# Side-chain swaps in an antibody Fv against a mycobacterial NlpC/P60 protein

A loop tryptophan, with its broad indole ring, is the most distinctive residue of this site on an NlpC/P60 domain-containing protein from Mycobacteriaceae. All structures and binding outcomes here come from computed models, not measurements.

Target: MKTAFGAAVLLAAALSVAPAHADPSVVPAARTRIGSPYRWGAAGPDAFDCSGLVVWAYAQIGVQLPHSSEALAVGGQPITRDELAPGDIVTFYPNATHAAIYSGDGMVIHASKPGQPVAEVPLDQAGPFHNARHYS

Starting Fv: VH: QVQLVQSGAEVKKPGSSVKVSCKASGGTFSTYRVNWVRQAPGQGLEWMGGIEPLVGYANYAQKFQGRVTITADKSTSTAYMELSSLRSEDTAVYYCARKPSDWTFFSGALAVWGQGTTVTVSS VL: QSVLTQPPSASGTPGQRVTISCSGSSSFPEDRPINWYQQLPGTAPKLLIYDDDERPSGVPDRFSGSKSGTSASLAISGLQSEDEADYYCAAKDDDSSRLVFGGGIKLTVL

Predicted complex (target, then binder):
């Protein structure tokens, strides 16, 4: 009697579910940039604007995104605030003029404005919520 | 590097529409914003709008809002600008332009330009 | 809202240094990068300077850019007859993907 039989059955059952979620590797990349200065139009490695930080962080995992918070707010899959997972993109203000990376536990990492270095802050301190987007 | 090739010159009557194409080759298309800039005879450069092709997001200068539609077809690496309700003052050269693919800093600088498309609006 | 203002014309003689100016309106933050374009008659604009003072490959080092506050300058040293062209400053508008061009300046060489 061989007990190797359970491995084949578990393989088929366990791997049939494909998770749809952000890549959490984006968050460690963005965290390496905490303290970097804000610069309008910049996308790293040493300075960022809001969407530039998002673009740079996703570039580290081989994903190219548009350098525009307004465009980020339209692309990917729409998700609700309750569905946020680390790496998802949150946009703010009615015109989607600000973007941040959700880092978990109600926090975001963002480049907010001139004179403010890249920081991790509570989501509600980054601006009035507009929408959330899942990008793979 | 990336090159932008535009459709040919057009002669149009007032009240009609024109659609100018801008085909990219030799580089990545979908992740780079394409801008549209026009120049009336003897006049300066005027930004009309642009599109982010990856997500299909377009925006426009207030002057053209409601008359201009900018689109992109990722499968053909082509952007389009359509201007409706044409008037004689829409006679101009229309350019598409974007940044080069290898830039890591974007300040709105347009290093790659199409050759221009002359649109003449006359009765 | 945002406006970039340039004088309508400038002139110089071969070999001289010419400075072309561009002023931002009060709605332009002073940290906005300024780009410069050269346009020869009958041709598409050519990027000459980007991000205030950077030269693309192939642009001679006699072209230089600088910025102080909301004012930007393009300097051309060793002026040559082929430098006769229209010159535009440009920037991104406020917090959008919108672009603004200055009105352009016609440079005449002698």
């Amino acid at each position: 009697m061989k007990t190797a039989f359970g491995a084949a059955v578990l393989l088929a059952a366990a791997l049939s579910v494909a998770p749809a979620h952000a890549d959490p590797s984006v968050v460690p990349a963005a965290r390496t940039r905490i303290g970097s200065p804000y610069r309008w139009g910049a996308a790293g490695p040493d300075a960022f604007d809001c969407s530039g930080l998002v673009v740079w962080a996703y570039a580290q995992i081989g994903v190219q995104l548009p350098h525009s918070s307004e465009a980020l707010a339209v692309g990917g899959q729409p998700i609700t605030r309750d569905e946020l997972a680390p790496g998802d993109i949150v946009t703010f203000y009615p015109n989607a003029t600000h973007a941040a990376i959700y880092s978990g536990d109600g926090m975001v990492i963002h480049a907010s404005k001139p004179g403010q270095p890249v920081a991790e802050v509570p989501l509600d301190q980054a601006g009035p919520f507009h929408n959330a987007r899942h990008y793979s | 590097q990336v090159q932008l090739v535009q459709s040919g010159a057009e002669v149009k009557k007032p009240g009609s529409s024109v659609k100018v194409s801008c085909k990219a080759s030799g580089g990545t298309f979908s992740t780079y914003r394409v801008n549209w800039v026009r120049q009336a005879p003897g006049q300066g450069l005027e930004w009309m709008g642009g599109i982010e092709p990856l997500v299909g997001y377009a925006n426009y200068a207030q002057k053209f809002q409601g008359r201009v539609t900018i689109t992109a077809d990722k499968s053909t690496s082509t952007a389009y600008m359509e201007l409706s309700s044409l008037r004689s003052e829409d006679t101009a050269v229309y350019y598409c332009a974007r940044k080069p693919s290898d830039w890591t800093f974007f300040s709105g600088a347009l290093a790659v330009w199409g050759q221009g498309t002359t649109v003449t609006v006359s009765s | 809202q945002s406006v970039l203002t340039q004088p309508p014309s400038a002139s110089g003689t071969p070999g001289q240094r010419v400075t072309i100016s561009c002023s931002g309106s009060s709605s332009f933050p002073e940290d906005r990068p300024i780009n410069w374009y050269q346009q020869l008659p009958g041709t598409a604009p050519k990027l000459l300077i980007y991000d205030d003072d950077e030269r693309p490959s192939g642009v001679p080092d006699r072209f230089s850019g600088s910025k102080s506050g909301t004012s930007a300058s393009l300097a051309i040293s060793g002026l040559q007859s082929e430098d006769e062209a229209d010159y535009y400053c440009a920037a991104k508008d406020d917090d959008s993907s919108r672009l603004v061009f200055g009105g352009g300046i016609k440079l005449t060489v002698l």

Numbering is sequential along each chain. H: and L: mark the binder's heavy and light chains, and unprefixed residues are the target's. Each trial modifies the template, the best design so far.

## Trial 1: H:Y57→R and L:D95→N

H:Y57 hydrogen-bonds to E70 and lies against E70 and A71, while L:D95 grazes W40 and T97. This binder is predicted to bind far more weakly than the template. Its placement is uncertain. Although arginine could pair with E70, it may be a poor substitute for the ring's flat packing surface.

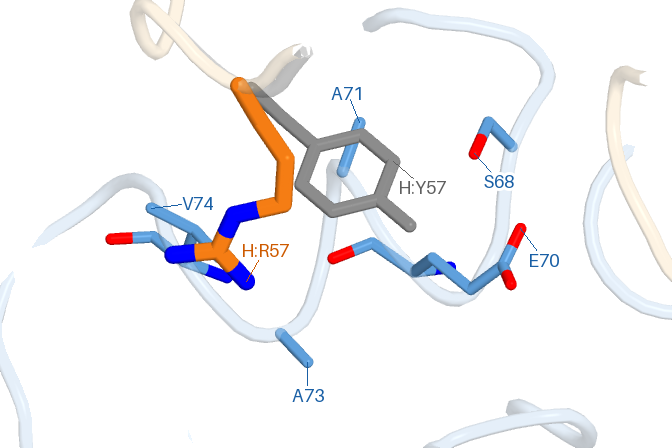
H:Y57→R laid onto the earlier pose near E70, A71 and V74, with the old side chain gray, the new one orange and target residues blue. Only one of the repeated predictions is pictured each time, with dashes for its possible hydrogen bonds; the discussion ignores those that don't recur across predictions.

## Trial 2: H:S107→I and L:D94→I

H:S107 brushes G41, and L:D94 brushes W40. The variant's predicted affinity sinks below the template's. No reliable pose emerges, but branched hydrophobic side chains may fit poorly in place of these small polar ones.

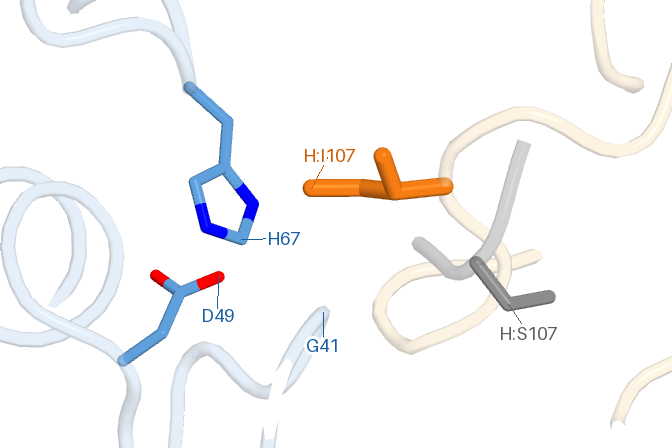
H:S107→I near G41, D49 and H67.

## Trial 3: L:R32→L and L:S97→T

L:R32 rests against W40, while L:S97 only just reaches S68. Modelled binding under these swaps is severely impaired. The new contacts are unresolved. Arginine can lay its planar guanidinium over an indole, an interaction leucine would forfeit.

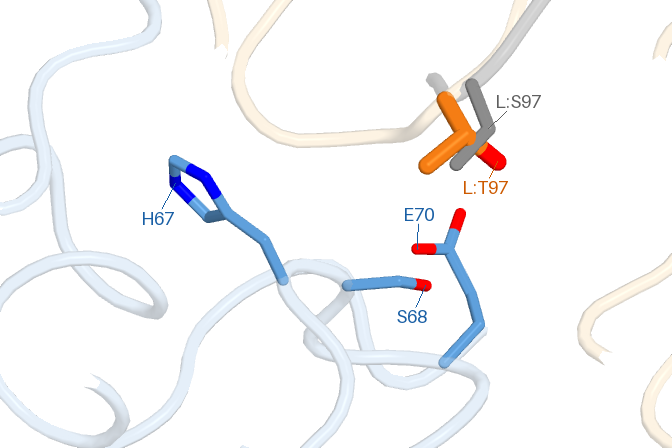
L:S97→T near H67, S68 and E70.

## Trial 4: H:E52→Q and H:F106→L

H:E52 sits against A71, and the H:F106 backbone hydrogen-bonds to that of G41. Relative to the template, the variant is expected to bind much worse. It has no dependable pose. Leucine retains the backbone groups, so the lost charge or aromatic bulk may be responsible.

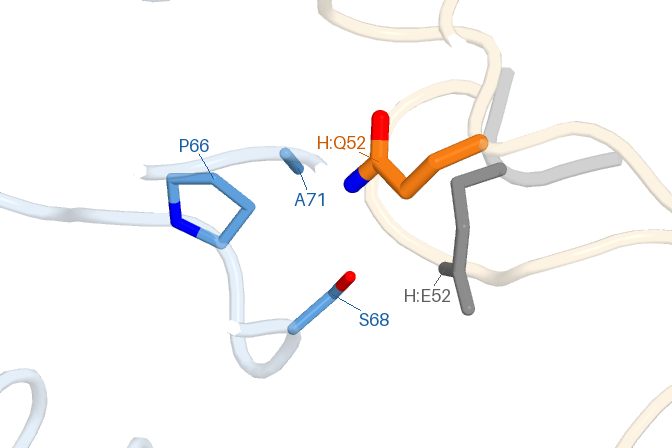
H:E52→Q near P66, S68 and A71.

## Trial 5: H:T104→W and L:D31→I

H:T104 skims A43 and G44, and L:D31 skims W40. By the model's reckoning, this variant is a far weaker binder than the template. Its interface cannot be assigned, though added hydrophobic bulk could disturb either loop.

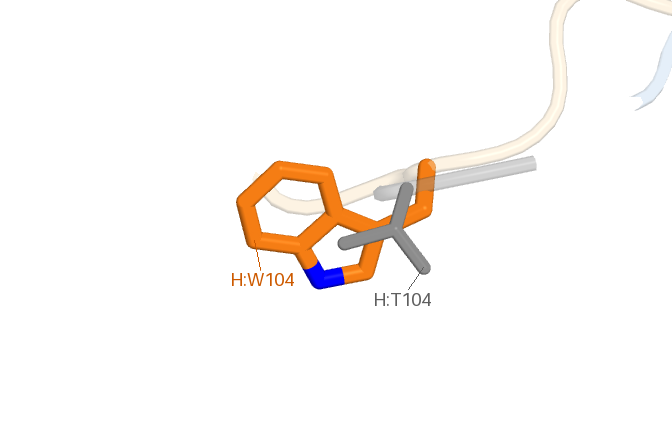
H:T104→W, with no target residue near enough to draw.

## Trial 6: H:S107→P and H:A109→D

Within CDR-H3, H:S107 lightly touches G41, and H:A109 has no lasting target contact. Predicted binding surpasses the template's, and both swaps are carried forward.

H:P107 now packs against G41 and H:F105 gains A59, while H:D109 stays unengaged. The hydrogen bonds from H:Y57 to E70 and H:F106 to G41 disappear. Proline may stiffen the loop in a useful shape, but its effect cannot be separated from the aspartate's.

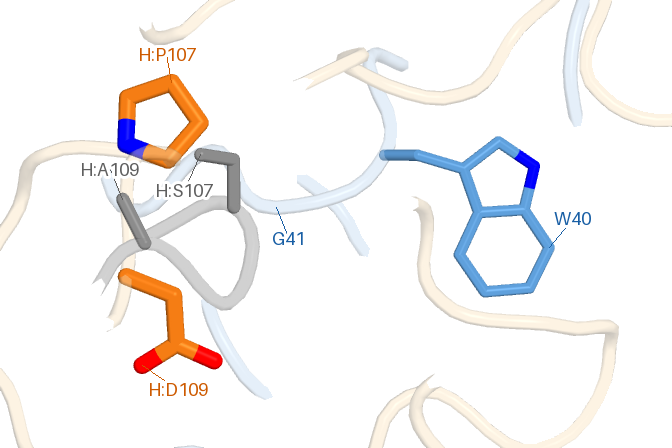
H:S107→P and H:A109→D, shown with W40 and G41.

## Trial 7: H:T104→Y and L:R32→E

H:T104 now lacks a steady partner, while L:R32 still lies on W40. This binder is computed to bind far more weakly than the template. It cannot be placed reliably. A carboxylate suits an electron-rich indole face poorly, and tyrosine may crowd CDR-H3.

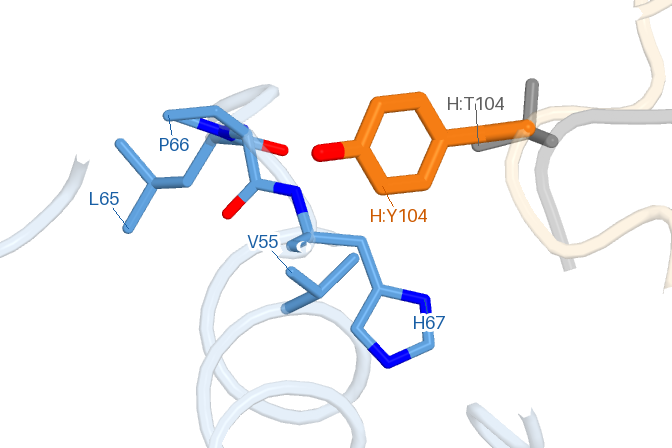
H:T104→Y laid onto the earlier pose near V55, L65, P66 and H67.

## Trial 8: H:P100→D and L:P33→G

H:P100 makes no persistent target contact, whereas L:P33 packs against W40. The variant's expected affinity falls far below the template's. The pose is undetermined. Removing the prolines probably loosens both loops, and glycine offers W40 no side chain.

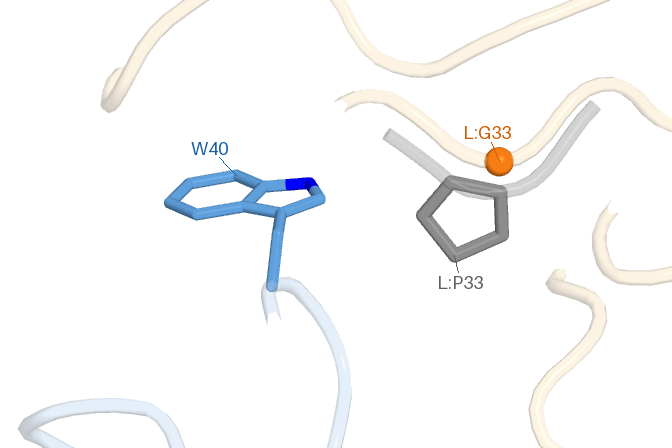
L:P33→G beside W40.

## Trial 9: H:L54→N and L:S96→N

H:L54 grazes Q64 and P66, and L:S96 rests on W40. Predicted binding under these swaps is improved, and the variant becomes the template.

In a shifted pose, L:N96 packs against W40 and H67 and hydrogen-bonds to D49 and H67, while H:N54 merely brushes Q64. H:Y57 and H:N59 gain hydrogen bonds to E70, although L:D94 approaches that like charge, H:V55 loses A71 and H:F105 loses A59. The longer reach of the L:N96 amide, both donor and acceptor, plausibly helps, but neither swap is tested alone.

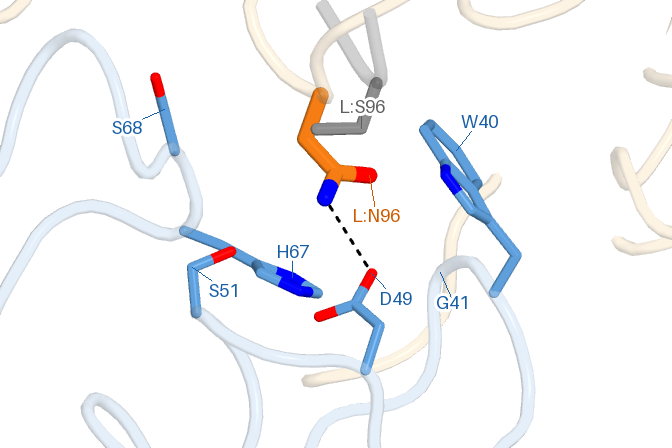
L:S96→N among W40, D49, H67 and S68.

## Trial 10: H:E52→D and H:N54→L

H:E52 lies against P66 and A71, and H:N54 skims Q64. Relative to the template, the variant is predicted to bind better, so both swaps are kept.

H:D52 retains the same partners, and the restored leucine grazes Q64 and P66. H:V55 regains A71, H:F105 regains A59, and H:T104 meets Q64. The shorter acid may let the heavy chain settle closer, though leucine could also contribute.

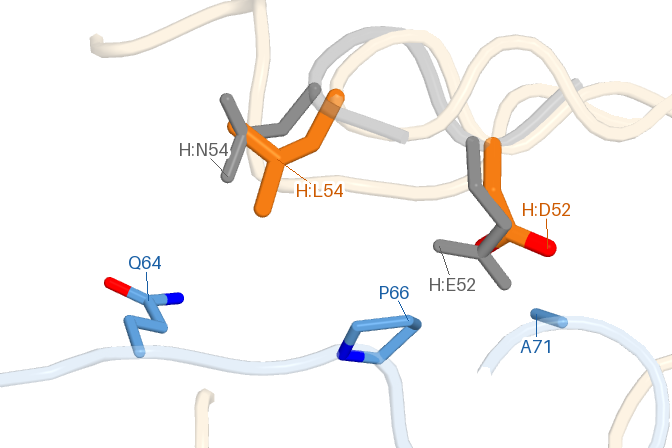
H:E52→D and H:N54→L near Q64, P66 and A71.

## Trial 11: H:L54→T and L:D93→F

H:L54 has glancing contact with Q64 and P66, as L:D93 does with W40. By the model's reckoning, this is a much weaker binder than the template.

H:T54 keeps those light contacts, while L:F93 finds no stable partner. H:F106 gains G41 and A42, and H:P107 gains H67, but H:T104 loses its packing with Q64, and H:F105 leaves V55 and A59. This exchange of CDR-H3 contacts appears unfavorable.

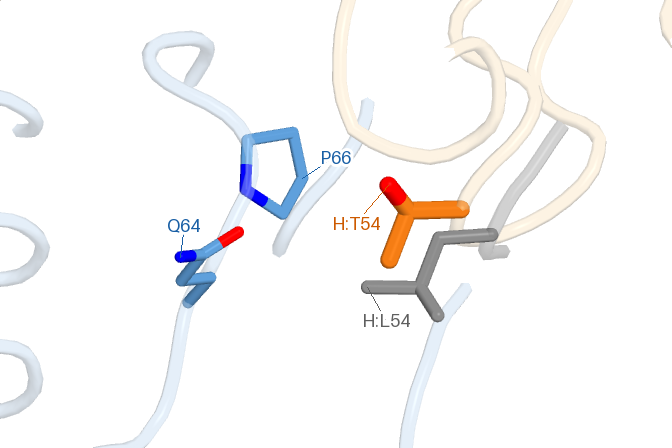
H:L54→T beside Q64 and P66.

## Trial 12: L:D94→T and L:N96→L

L:D94 sits near the like-charged E70, while L:N96 touches W40 and hydrogen-bonds to D49 and H67. Computed binding trails the template's by a wide margin.

The pose moves, and L:T94 brushes T97. L:L96 packs against W40 and T97, with a backbone hydrogen bond to E70. H:T104 and H:F105 lose their packing with Q64, V55 and A59. Losing the amide's bonds probably outweighs any relief of charge repulsion.

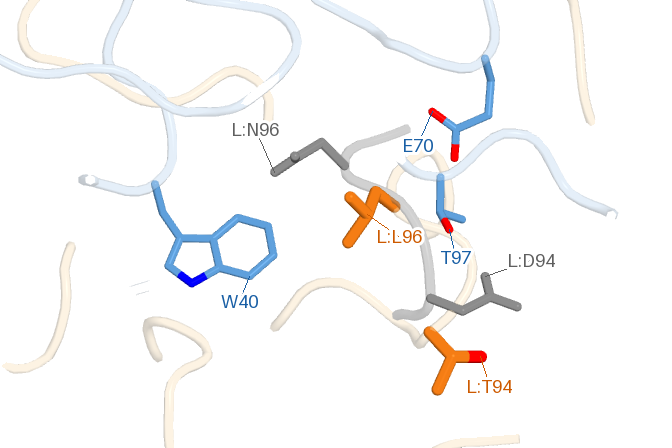
L:N96→L and L:D94→T near W40, E70 and T97, with the old binder laid onto the new pose.

## Trial 13: H:T104→Q and L:D95→N

H:T104 hydrogen-bonds to Q64, and L:D95 to S68 and S69, close to E70. This binder is predicted to bind about as strongly as the template, which stays unchanged.

H:Q104 only grazes Q64. L:N95 bonds to S69 and the T97 backbone, and L:R98 loses its salt bridge with E70. Reduced repulsion and the new T97 contact may offset the losses. Tolerance of asparagine here points to H:Y57→R as the liability in trial 1, although the templates differ.

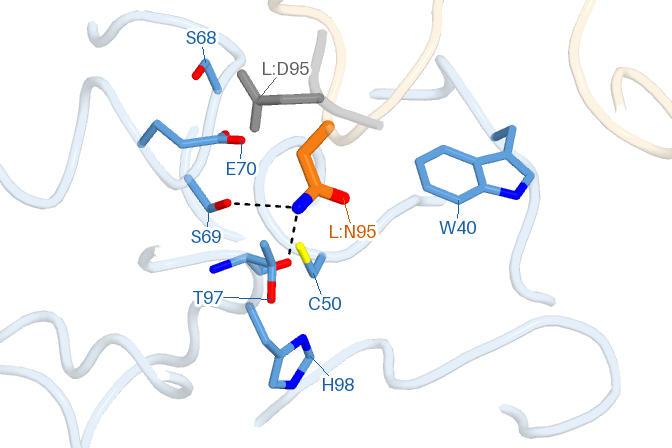
L:D95→N near S68, S69, E70 and T97.

## Trial 14: H:L54→M and L:N96→R

H:L54 skims Q64 and P66, while L:N96 engages W40, D49 and H67. The variant's modelled affinity drops far below the template's. No trustworthy pose results. Arginine may be too long for the asparagine's niche despite complementing D49, and methionine's share is unknown.

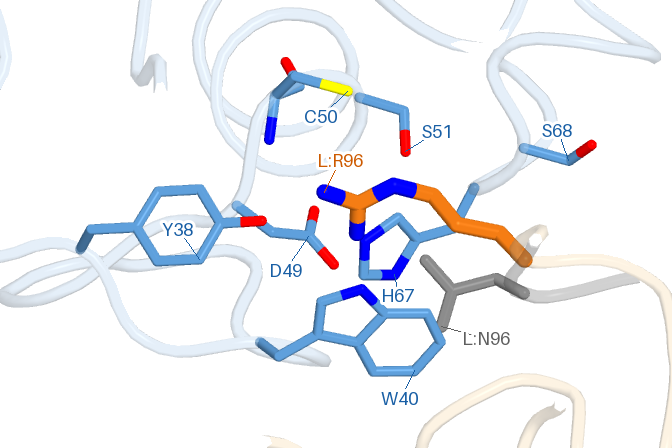
L:N96→R laid onto the earlier pose among W40, D49 and H67.

## Trial 15: H:P107→H and L:D95→H

H:P107 now only brushes G41, and L:D95 bonds to S68 and S69. Predicted binding under these swaps is greatly impaired.

The binder shifts, leaving H:H107 without a steady partner and L:H95 grazing E70 and T97. CDR-H3 packing against Q64, V55 and A59 is lost. Both a looser loop and the missing serine bonds could contribute.

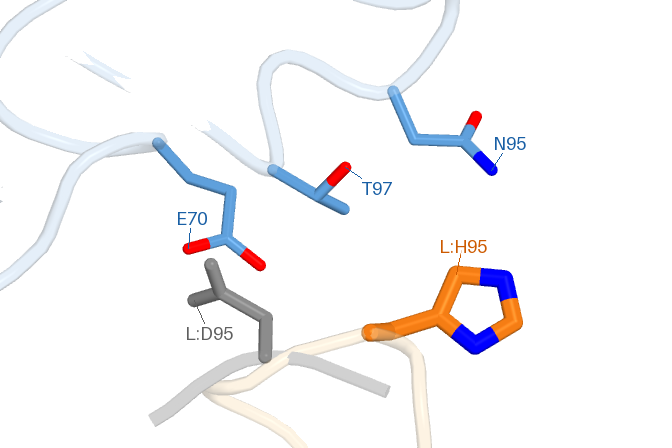
L:D95→H near target residues E70, N95 and T97, with the old binder laid onto the new pose.

## The resulting design: H:E52→D, H:S107→P, H:A109→D and L:S96→N

The trial 10 design is the best overall and is predicted to bind far better than the starting Fv.

Final Fv: VH: QVQLVQSGAEVKKPGSSVKVSCKASGGTFSTYRVNWVRQAPGQGLEWMGGIDPLVGYANYAQKFQGRVTITADKSTSTAYMELSSLRSEDTAVYYCARKPSDWTFFPGDLAVWGQGTTVTVSS VL: QSVLTQPPSASGTPGQRVTISCSGSSSFPEDRPINWYQQLPGTAPKLLIYDDDERPSGVPDRFSGSKSGTSASLAISGLQSEDEADYYCAAKDDDNSRLVFGGGIKLTVL

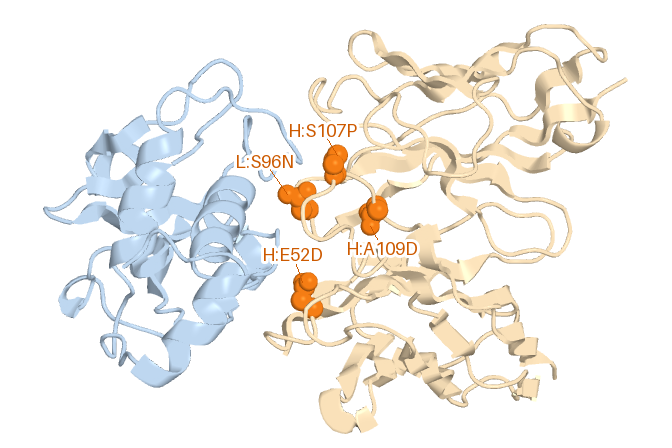
The final complex, with the target pale blue, the binder pale orange and side chains that differ from the start as orange spheres.

The predictions favor surrounding W40 with L:D31, L:R32, L:P33 and L:K92, plus a compact amide at L:96 that also reaches D49 and H67. Around E70, they favor an aromatic hydrogen-bond donor at H:57, supported by H:N59 and L:R98, and aspartate or asparagine at L:95 for S69. The preferred heavy chain sets a short acid at H:52 and valine at H:55 against P66 and A71, and polar residues at H:31 and H:104 beside Q64. Its H:F105 ring lies on V55 and A59, perhaps positioned by H:P107.

Because the swaps come in pairs, individual blame is tentative. The predictions nevertheless disfavor replacing L:R32 or the prolines at L:33, H:100 and H:107, placing large aromatics at H:104, putting leucine or arginine at L:96, and exchanging the light-chain loop aspartates for hydrophobic residues.